# Varying a nanobody against an SCP2 domain-containing protein

A lysine on a β-strand marked this site on an SCP2 domain-containing protein from Actinomycetes, offering both a charged tip and a long hydrocarbon stem. Nearby lay a largely hydrophobic helical surface and a loop with acidic residues.

Target sequence: MATVDECRNVLEKMAGKVARKSDELELEEGFERTLAVEITDLGQTFSAKLAGNKLTDLLDGDAADAEVRILIGSDDLIALSKKELKPAKAILTGKIKIKASVKDLAKLRKALKVD

Starting nanobody: EVQLVESGGGLVQPGGSLRLSCAASGFTFTDVDGIGWVRRAPGKGEELVARIEIRSGTTYYADSVKGRFTISADISKNTAYLQMNSLRVEDTAVYYCARVDVYGGRPYYDLIWGQGTLVTVSS

Predicted complex (target, then binder):
């Protein structure tokens, strides 16, 4: 079980990140959505904005009207950051749950290579 | 592994009926707020068809199918159904099921869909 601070640090690390060509996330330019990231075993939610392949505006606390919601355990988030867990496998095995409107899911499925 | 398997599609004439099934594994229906059916017609975007809230049994339908389609769920079999009556050519599409959770009254659809089942309505 990781701490809230460890999870925040991982998410902040992702916040300046530009998607690499070998990364699992390929979003079209101009794709922008509000996010809620729930750390299920800690009871902590973070909010942020996904713009391109970067997270920005990371804050503690929920955004109930977020356009995309991500649910993940603290240890799985750490494993993703260490590349010990691949995003597509985590989604297919239920370790990450990603939820959005029907409109957004087609784009997210392609970007995460789960279609 | 989370898996949704749609079945029951096929070729039918206008006015005909089909019953689609969505069998789930790797999770149980009690783990989600609802199950939805989404369809994709050739050259068109995704359209919500129907959804059911598991705990309440409350159903929601797109206007285009209201009165013709009925969604249901059998928790003991971990399976959802879409009964499609009075089928029309414009109902031709690949039909997918998806998990649904509700936050702040807004439905969110899970990224994981099944492989889909093709429904073709043609004379």
């Amino acid at each position: 079980m990781a701490t809230v601070d460890e999870c925040r640090n991982v998410l902040e690390k992702m916040a300046g990140k530009v998607a690499r060509k070998s990364d699992e996330l390929e979003l079209e330019e101009g794709f922008e959505r509000t996010l809620a990231v729930e750390i299920t075993d800690l009871g902590q939610t973070f909010s942020a904005k996904l713009a391109g392949n970067k997270l920005t505006d990371l804050l503690d606390g929920d955004a109930a009207d977020a356009e995309v919601r991500i649910l993940i355990g603290s240890d799985d988030l750490i494993a993703l950051s260490k590349k010990e867990l691949k995003p597509a496998k985590a989604i297919l095995t239920g370790k990450i749950k990603i939820k959005a409107s029907v409109k957004d899911l087609a784009k997210l499925r392609k970007a995460l290579k789960v279609d | 592994e989370v898996q949704l398997v749609e079945s029951g599609g096929g070729l039918v004439q206008p006015g005909g009926s089909l019953r689609l099934s969505c069998a789930a594994s790797g999770f149980t229906f009690t783990d989600v707020d609802g199950i939805g059916w989404v369809r994709r017609a050739p050259g068109k975007g995704e359209e919500l068809v129907a959804r059911i809230e598991i705990r309440s049994g409350t159903t929601y339908y797109a206007d285009s199918v209201k009165g013709r389609f009925t969604i249901s769920a059998d928790i003991s079999k971990n399976t959802a159904y879409l009964q499609m009556n009075s089928l029309r050519v414009e109902d031709t599409a690949v039909y997918y099921c998806a998990r649904v959770d509700v936050y702040g009254g807004r439905p969110y659809y899970d990224l994981i869909w099944g492989q889909g089942t093709l429904v073709t309505v043609s004379s």

That lysine was target Lys99; numbering runs sequentially along each chain, without an antibody scheme. All structures and binding outcomes were computed from models, and none was measured. Each variant was built from, and compared with, the working design, meaning the best one so far.

## Y109W and D110T

Making Y109W and D110T in the binder's CDR3 loop gave a far poorer predicted binder. Binder Tyr109 had shared a backbone hydrogen bond with target Ala100 and touched target Val102, while Asp110 had formed a salt bridge with target Lys99. The variant could not be placed reliably, so its contacts were unknown.

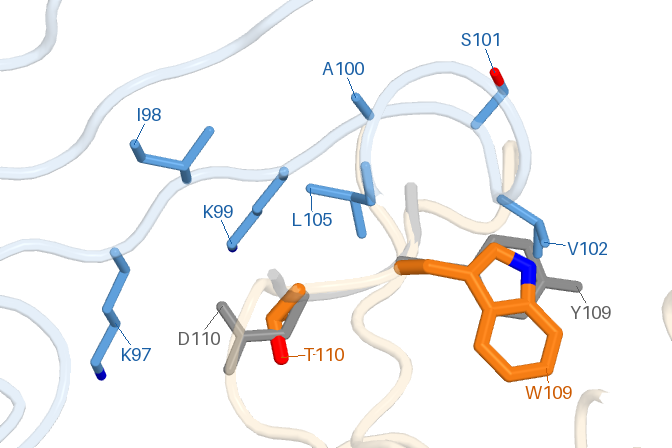
Y109W and D110T near target Lys99, Ala100 and Val102, with old side chains gray, new ones orange and target residues blue. Here and below, any dashes link polar atoms that lie close in one sampled model; the text counts only contacts that most of the models share.

## V102Y and D110G

With V102Y and D110G, both in CDR3, the design ranked far worse and had no dependable binding geometry. The binder's Val102 had made no lasting contact. Glycine removed the charge facing target Lys99 and may have loosened the loop, although the bulky tyrosine could also have been responsible.

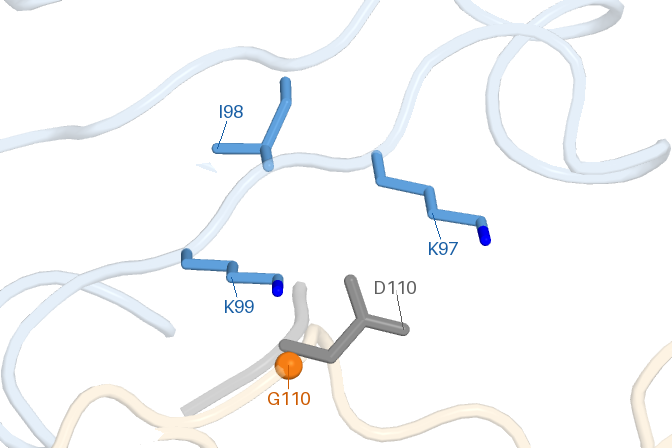
D110G beside target Lys97, Ile98 and Lys99.

## Y108T and Y109S

The Y108T and Y109S variant was expected to be a weaker binder. Binder Tyr108 had hydrogen-bonded to the target's Ala66 backbone and rested against Ala66, Arg69, Lys99 and Ala100; threonine reached only Ala100. Serine kept the backbone bond at 109 but lost target Val102, and neighbouring bonds to target Ile98 and Lys99 disappeared. The small side chains probably covered too little surface.

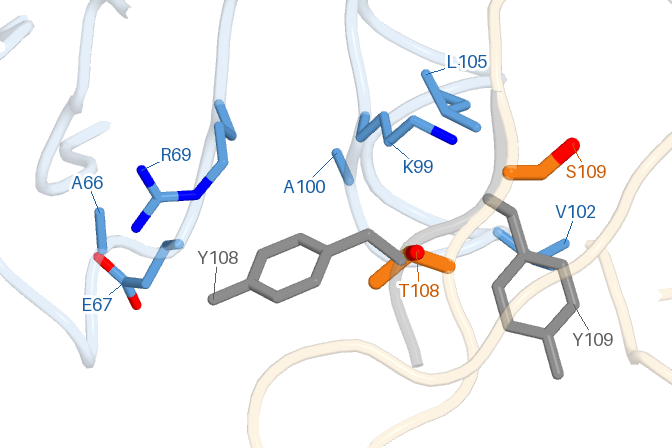
Y108T and Y109S near target Ala66, Arg69, Ala100 and Val102.

## Y103G and Y108D

Together, Y103G and Y108D were inferior by the score. Glycine gave up CDR3 Tyr103's contact with target Arg69, Asp108 merely grazed the target, and binder Asp110 lost its salt bridge. Again, two aromatic rings had gone with little to replace them.

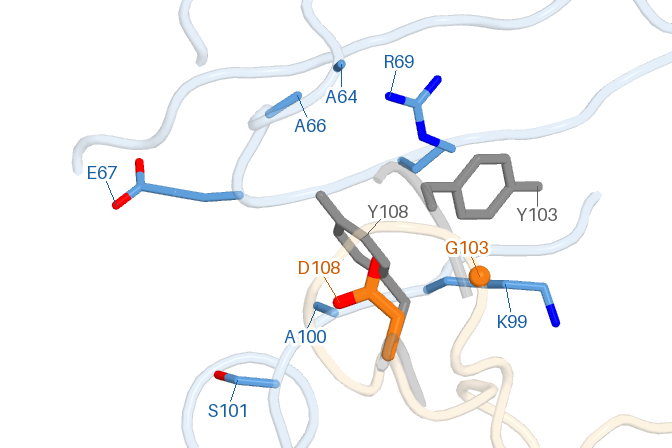
Y103G and Y108D near target Ala66, Arg69 and Lys99.

## D110M and L111V

Combining D110M with L111V produced a design that ranked far worse. Binder Leu111 had nestled among target Ile91, Ile98, Leu105, Leu108, Arg109 and Val114, its backbone bonding to Ile98 and Arg109. Valine may have been too short for this patch, but the modelled complex was too uncertain to tell, and Asp110 had changed too.

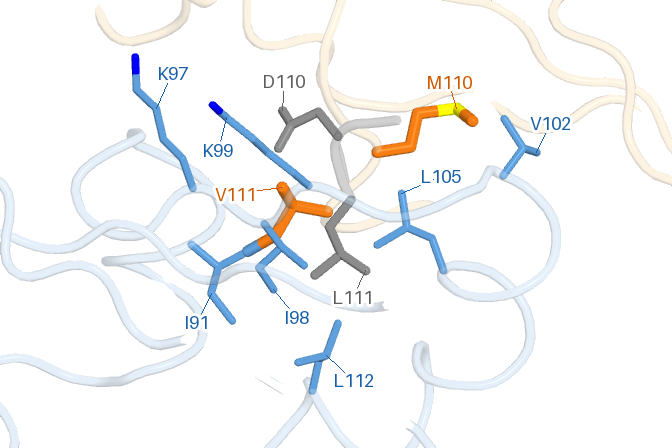
D110M and L111V near target Ile91, Ile98, Lys99 and Leu105.

## T58A and D101W

T58A in CDR2 and D101W in CDR3 made a far better predicted binder, which became the working design. Binder Asp101 had formed a salt bridge with target Lys99, whereas tryptophan lay against that lysine, plausibly because a broad ring suits its hydrocarbon stem. Position 58 had no stable contact before or after, making Trp101 the likelier cause, though it was not tested alone.

The gain came even though binder Asp110 also lost its salt bridge, Leu111 lost target Ile91 and Val114, and framework Arg40 approached the similarly charged target Arg109.

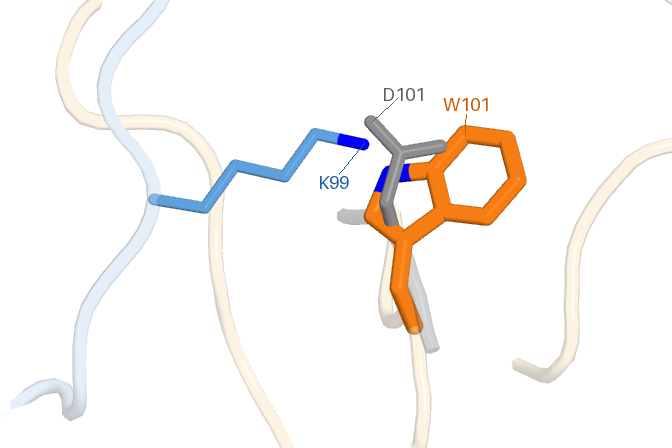
D101W beside target Lys99.

## R106D and I112V

The CDR3 pair R106D and I112V ranked worse. Binder Arg106 had brushed target Asp65, Ala66 and Glu67, while aspartate made no lasting contact, perhaps repelled by that acidic loop. Binder Val112 still touched target Ile91, but framework Glu46 lost a salt bridge with target Arg109.

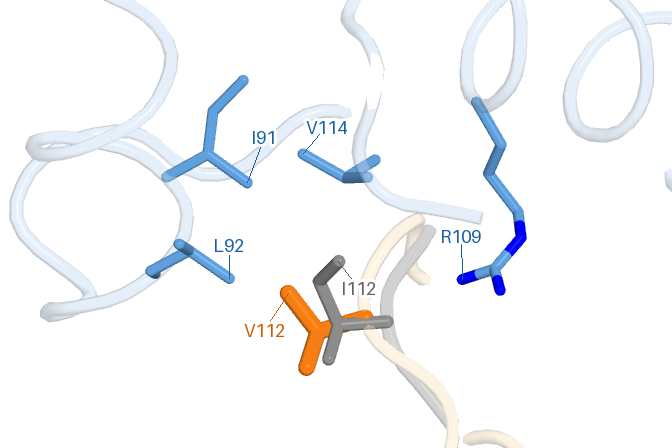
I112V near target Ile91, Leu92 and Val114.

## Y109Q and L111V

After Y109Q and L111V, the nanobody was expected to be a far weaker binder. Both positions had made backbone bonds to the target strand, at Ala100 and Ile98, and no trustworthy arrangement emerged for the variant. Suspicion fell on valine again, without isolating it.

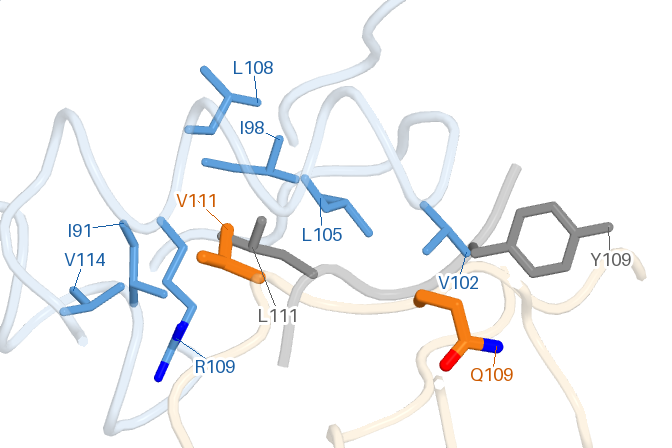
Y109Q and L111V near target Ile98, Val102 and Leu105.

## V100I and Y109F

V100I with Y109F ranked about the same and was not kept. Binder position 100, in CDR3, made no steady contact either way. Phe109 retained the backbone bond to target Ala100 and the contact with target Val102 while losing Ser101, suggesting that the tyrosine hydroxyl was dispensable.

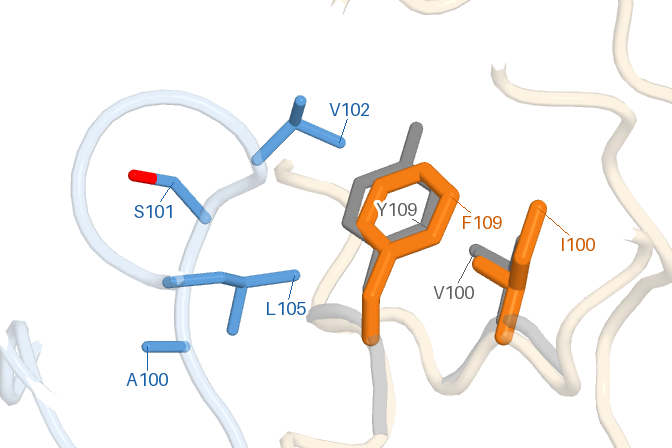
V100I and Y109F with target Ala100, Ser101 and Val102.

## D110W and L111F

The variant carrying D110W and L111F was far inferior by the score and had no reliable placement. Binder Asp110 had by now only skimmed the target, while Leu111 sat against target Ile98, Leu105, Leu108 and Arg109. Two large rings may have crowded this stretch.

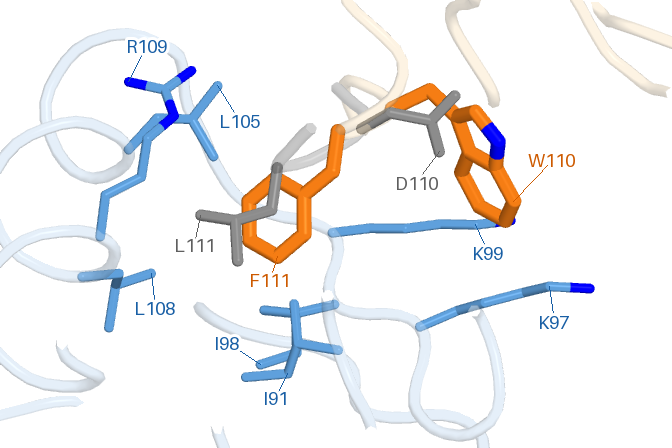
D110W and L111F laid onto the earlier design's pose, near target Ile98, Lys99 and Leu105.

## Y103I and Y109F

Pairing Y103I with Y109F gave a better predicted binder, and both entered the working design. Binder Ile103 touched target Arg69 as tyrosine had, and Phe109 kept its links to target Ala100 and Val102. Since Y109F had changed little alongside V100I, Y103I was the likelier contributor, but the contacts did not explain the gain.

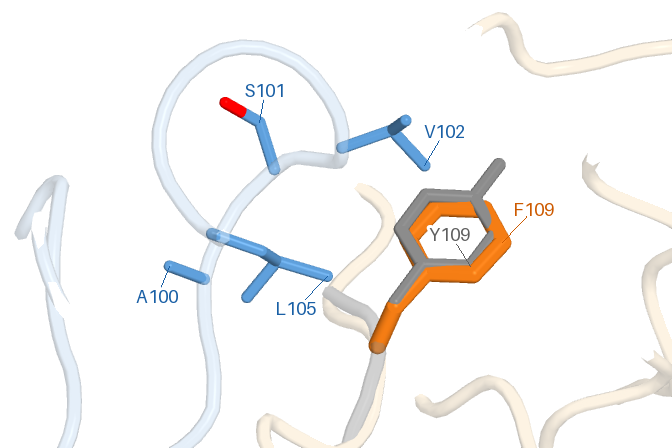
Y109F near target Ala100, Ser101 and Val102.

## Y108D and F109L

Y108D and F109L ranked far worse. Binder Leu109 preserved phenylalanine's contacts, but Asp108 lost target Ala66 and Arg69, keeping only Lys99 and Ala100. Binder Glu46 also lost its salt bridge. A short, charged side chain probably could not span strand and loop as tyrosine had.

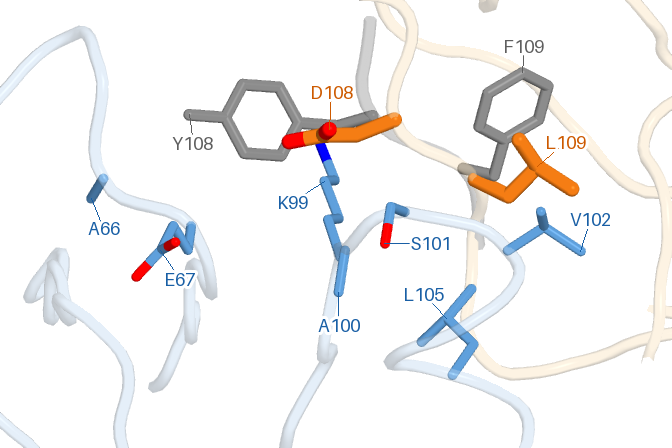
Y108D and F109L near target Ala66, Lys99, Ala100 and Val102.

## Y108Q and D110V

Introducing Y108Q and D110V yielded a far poorer predicted binder. Glutamine hydrogen-bonded to the backbone of target Ala66 and Glu67, and valine touched target Lys97 and Lys99. However, binder positions 103 and 108 both lost target Arg69, and Leu111 lost its bond and packing with target Ile98. The new contacts apparently did not compensate.

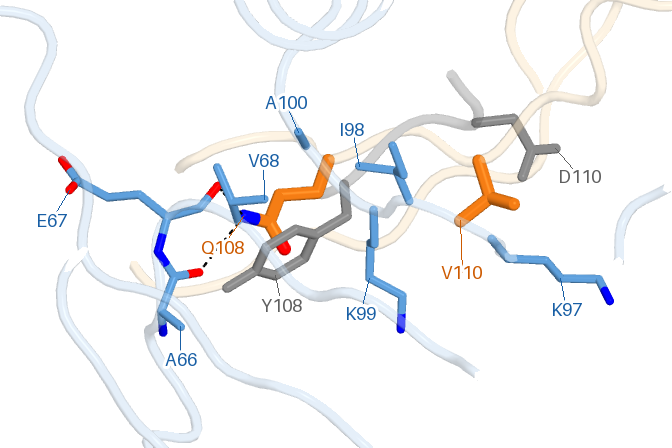
Y108Q and D110V near target Ala66, Glu67, Lys97 and Lys99.

## W101L and R106D

With W101L and R106D, the design was far inferior by the score. The nanobody shifted, with Leu101 meeting target Lys97 instead of Lys99. Asp106 lacked the hydrogen bond that Arg106 had by then made to the target's Asp65 backbone. Either loss could have mattered.

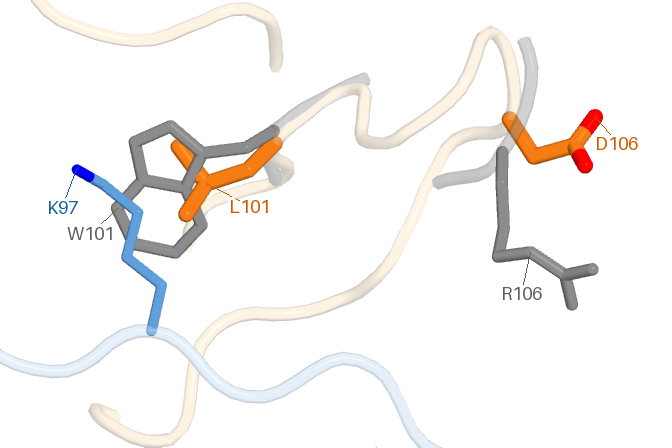
W101L and R106D with target Lys97, the old binder laid onto the new pose.

## D110Y and L111F

D110Y plus L111F was expected to make a far weaker binder. Tyrosine reached target Lys97, but phenylalanine kept only target Leu105 among leucine's partners and lost both backbone hydrogen bonds. The larger hydrophobic side chain seemed to fit less well.

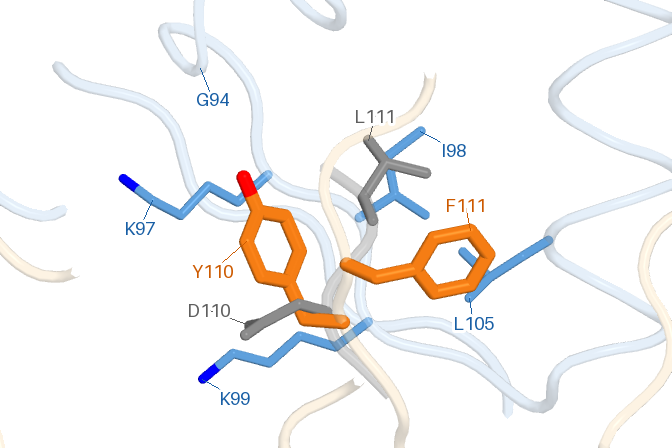
D110Y and L111F near target Lys97, Ile98 and Leu105, the old binder laid onto the new pose.

## I103T and L111I

The I103T and L111I variant ranked worse. Threonine still touched target Arg69, and isoleucine kept leucine's contacts while adding target Val114, so local contacts did not explain the result. Elsewhere, binder Glu46 lost its salt bridge and Tyr108 lost target Ala100.

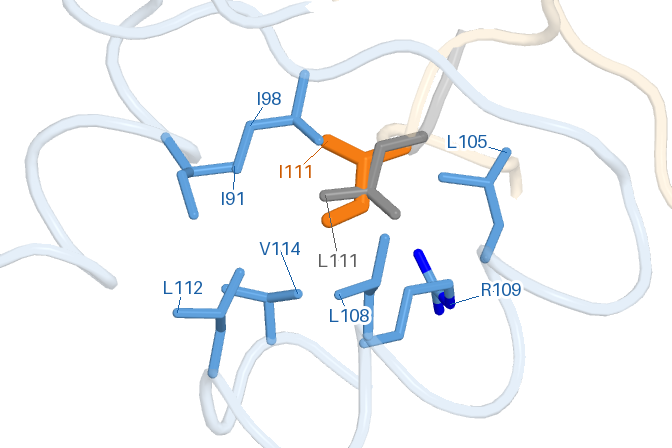
L111I among target Ile98, Leu105, Leu108, Arg109 and Val114.

## The resulting design

The best design carried T58A, D101W, Y103I and Y109F. It ranked far better than the start, and its interface was predicted with confidence.

Final sequence: EVQLVESGGGLVQPGGSLRLSCAASGFTFTDVDGIGWVRRAPGKGEELVARIEIRSGATYYADSVKGRFTISADISKNTAYLQMNSLRVEDTAVYYCARVWVIGGRPYFDLIWGQGTLVTVSS

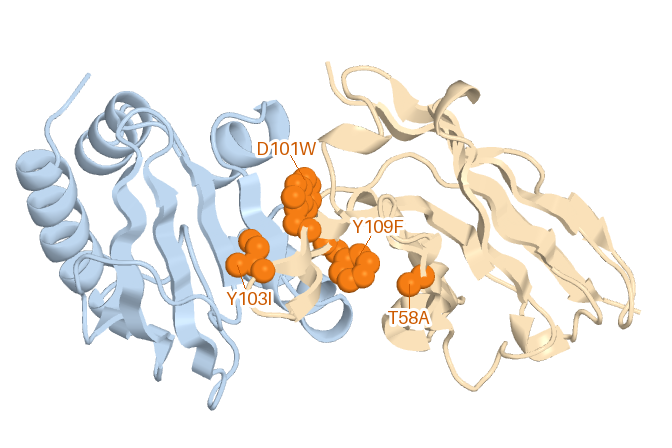
The final complex, with the target pale blue, the binder pale orange and side chains that differ from the start as orange spheres.

## What this target wants from a binder

The predictions favored a CDR3 whose backbone paired with target Ala100 and Ile98 through binder positions 109 and 111. They preferred leucine at 111 against the hydrophobic patch, tyrosine at 108 spanning strand and loop, and phenylalanine or tyrosine at 109. The best model also set Trp101 against target Lys99, Ile103 against target Arg69 and Arg106 beside the acidic loop. In the framework, Glu46 paired with target Arg109, while Val38, Leu48 and Trp113 covered the helical surface.

The predictions disfavored smaller polar residues at binder position 108, aspartate at 106, and even conservative replacements of Leu111. Every variant replacing Asp110 ranked far worse, even after its salt bridge had gone, perhaps reflecting a role in loop shape. Because all mutations came in pairs, these preferences for single positions remained inferences.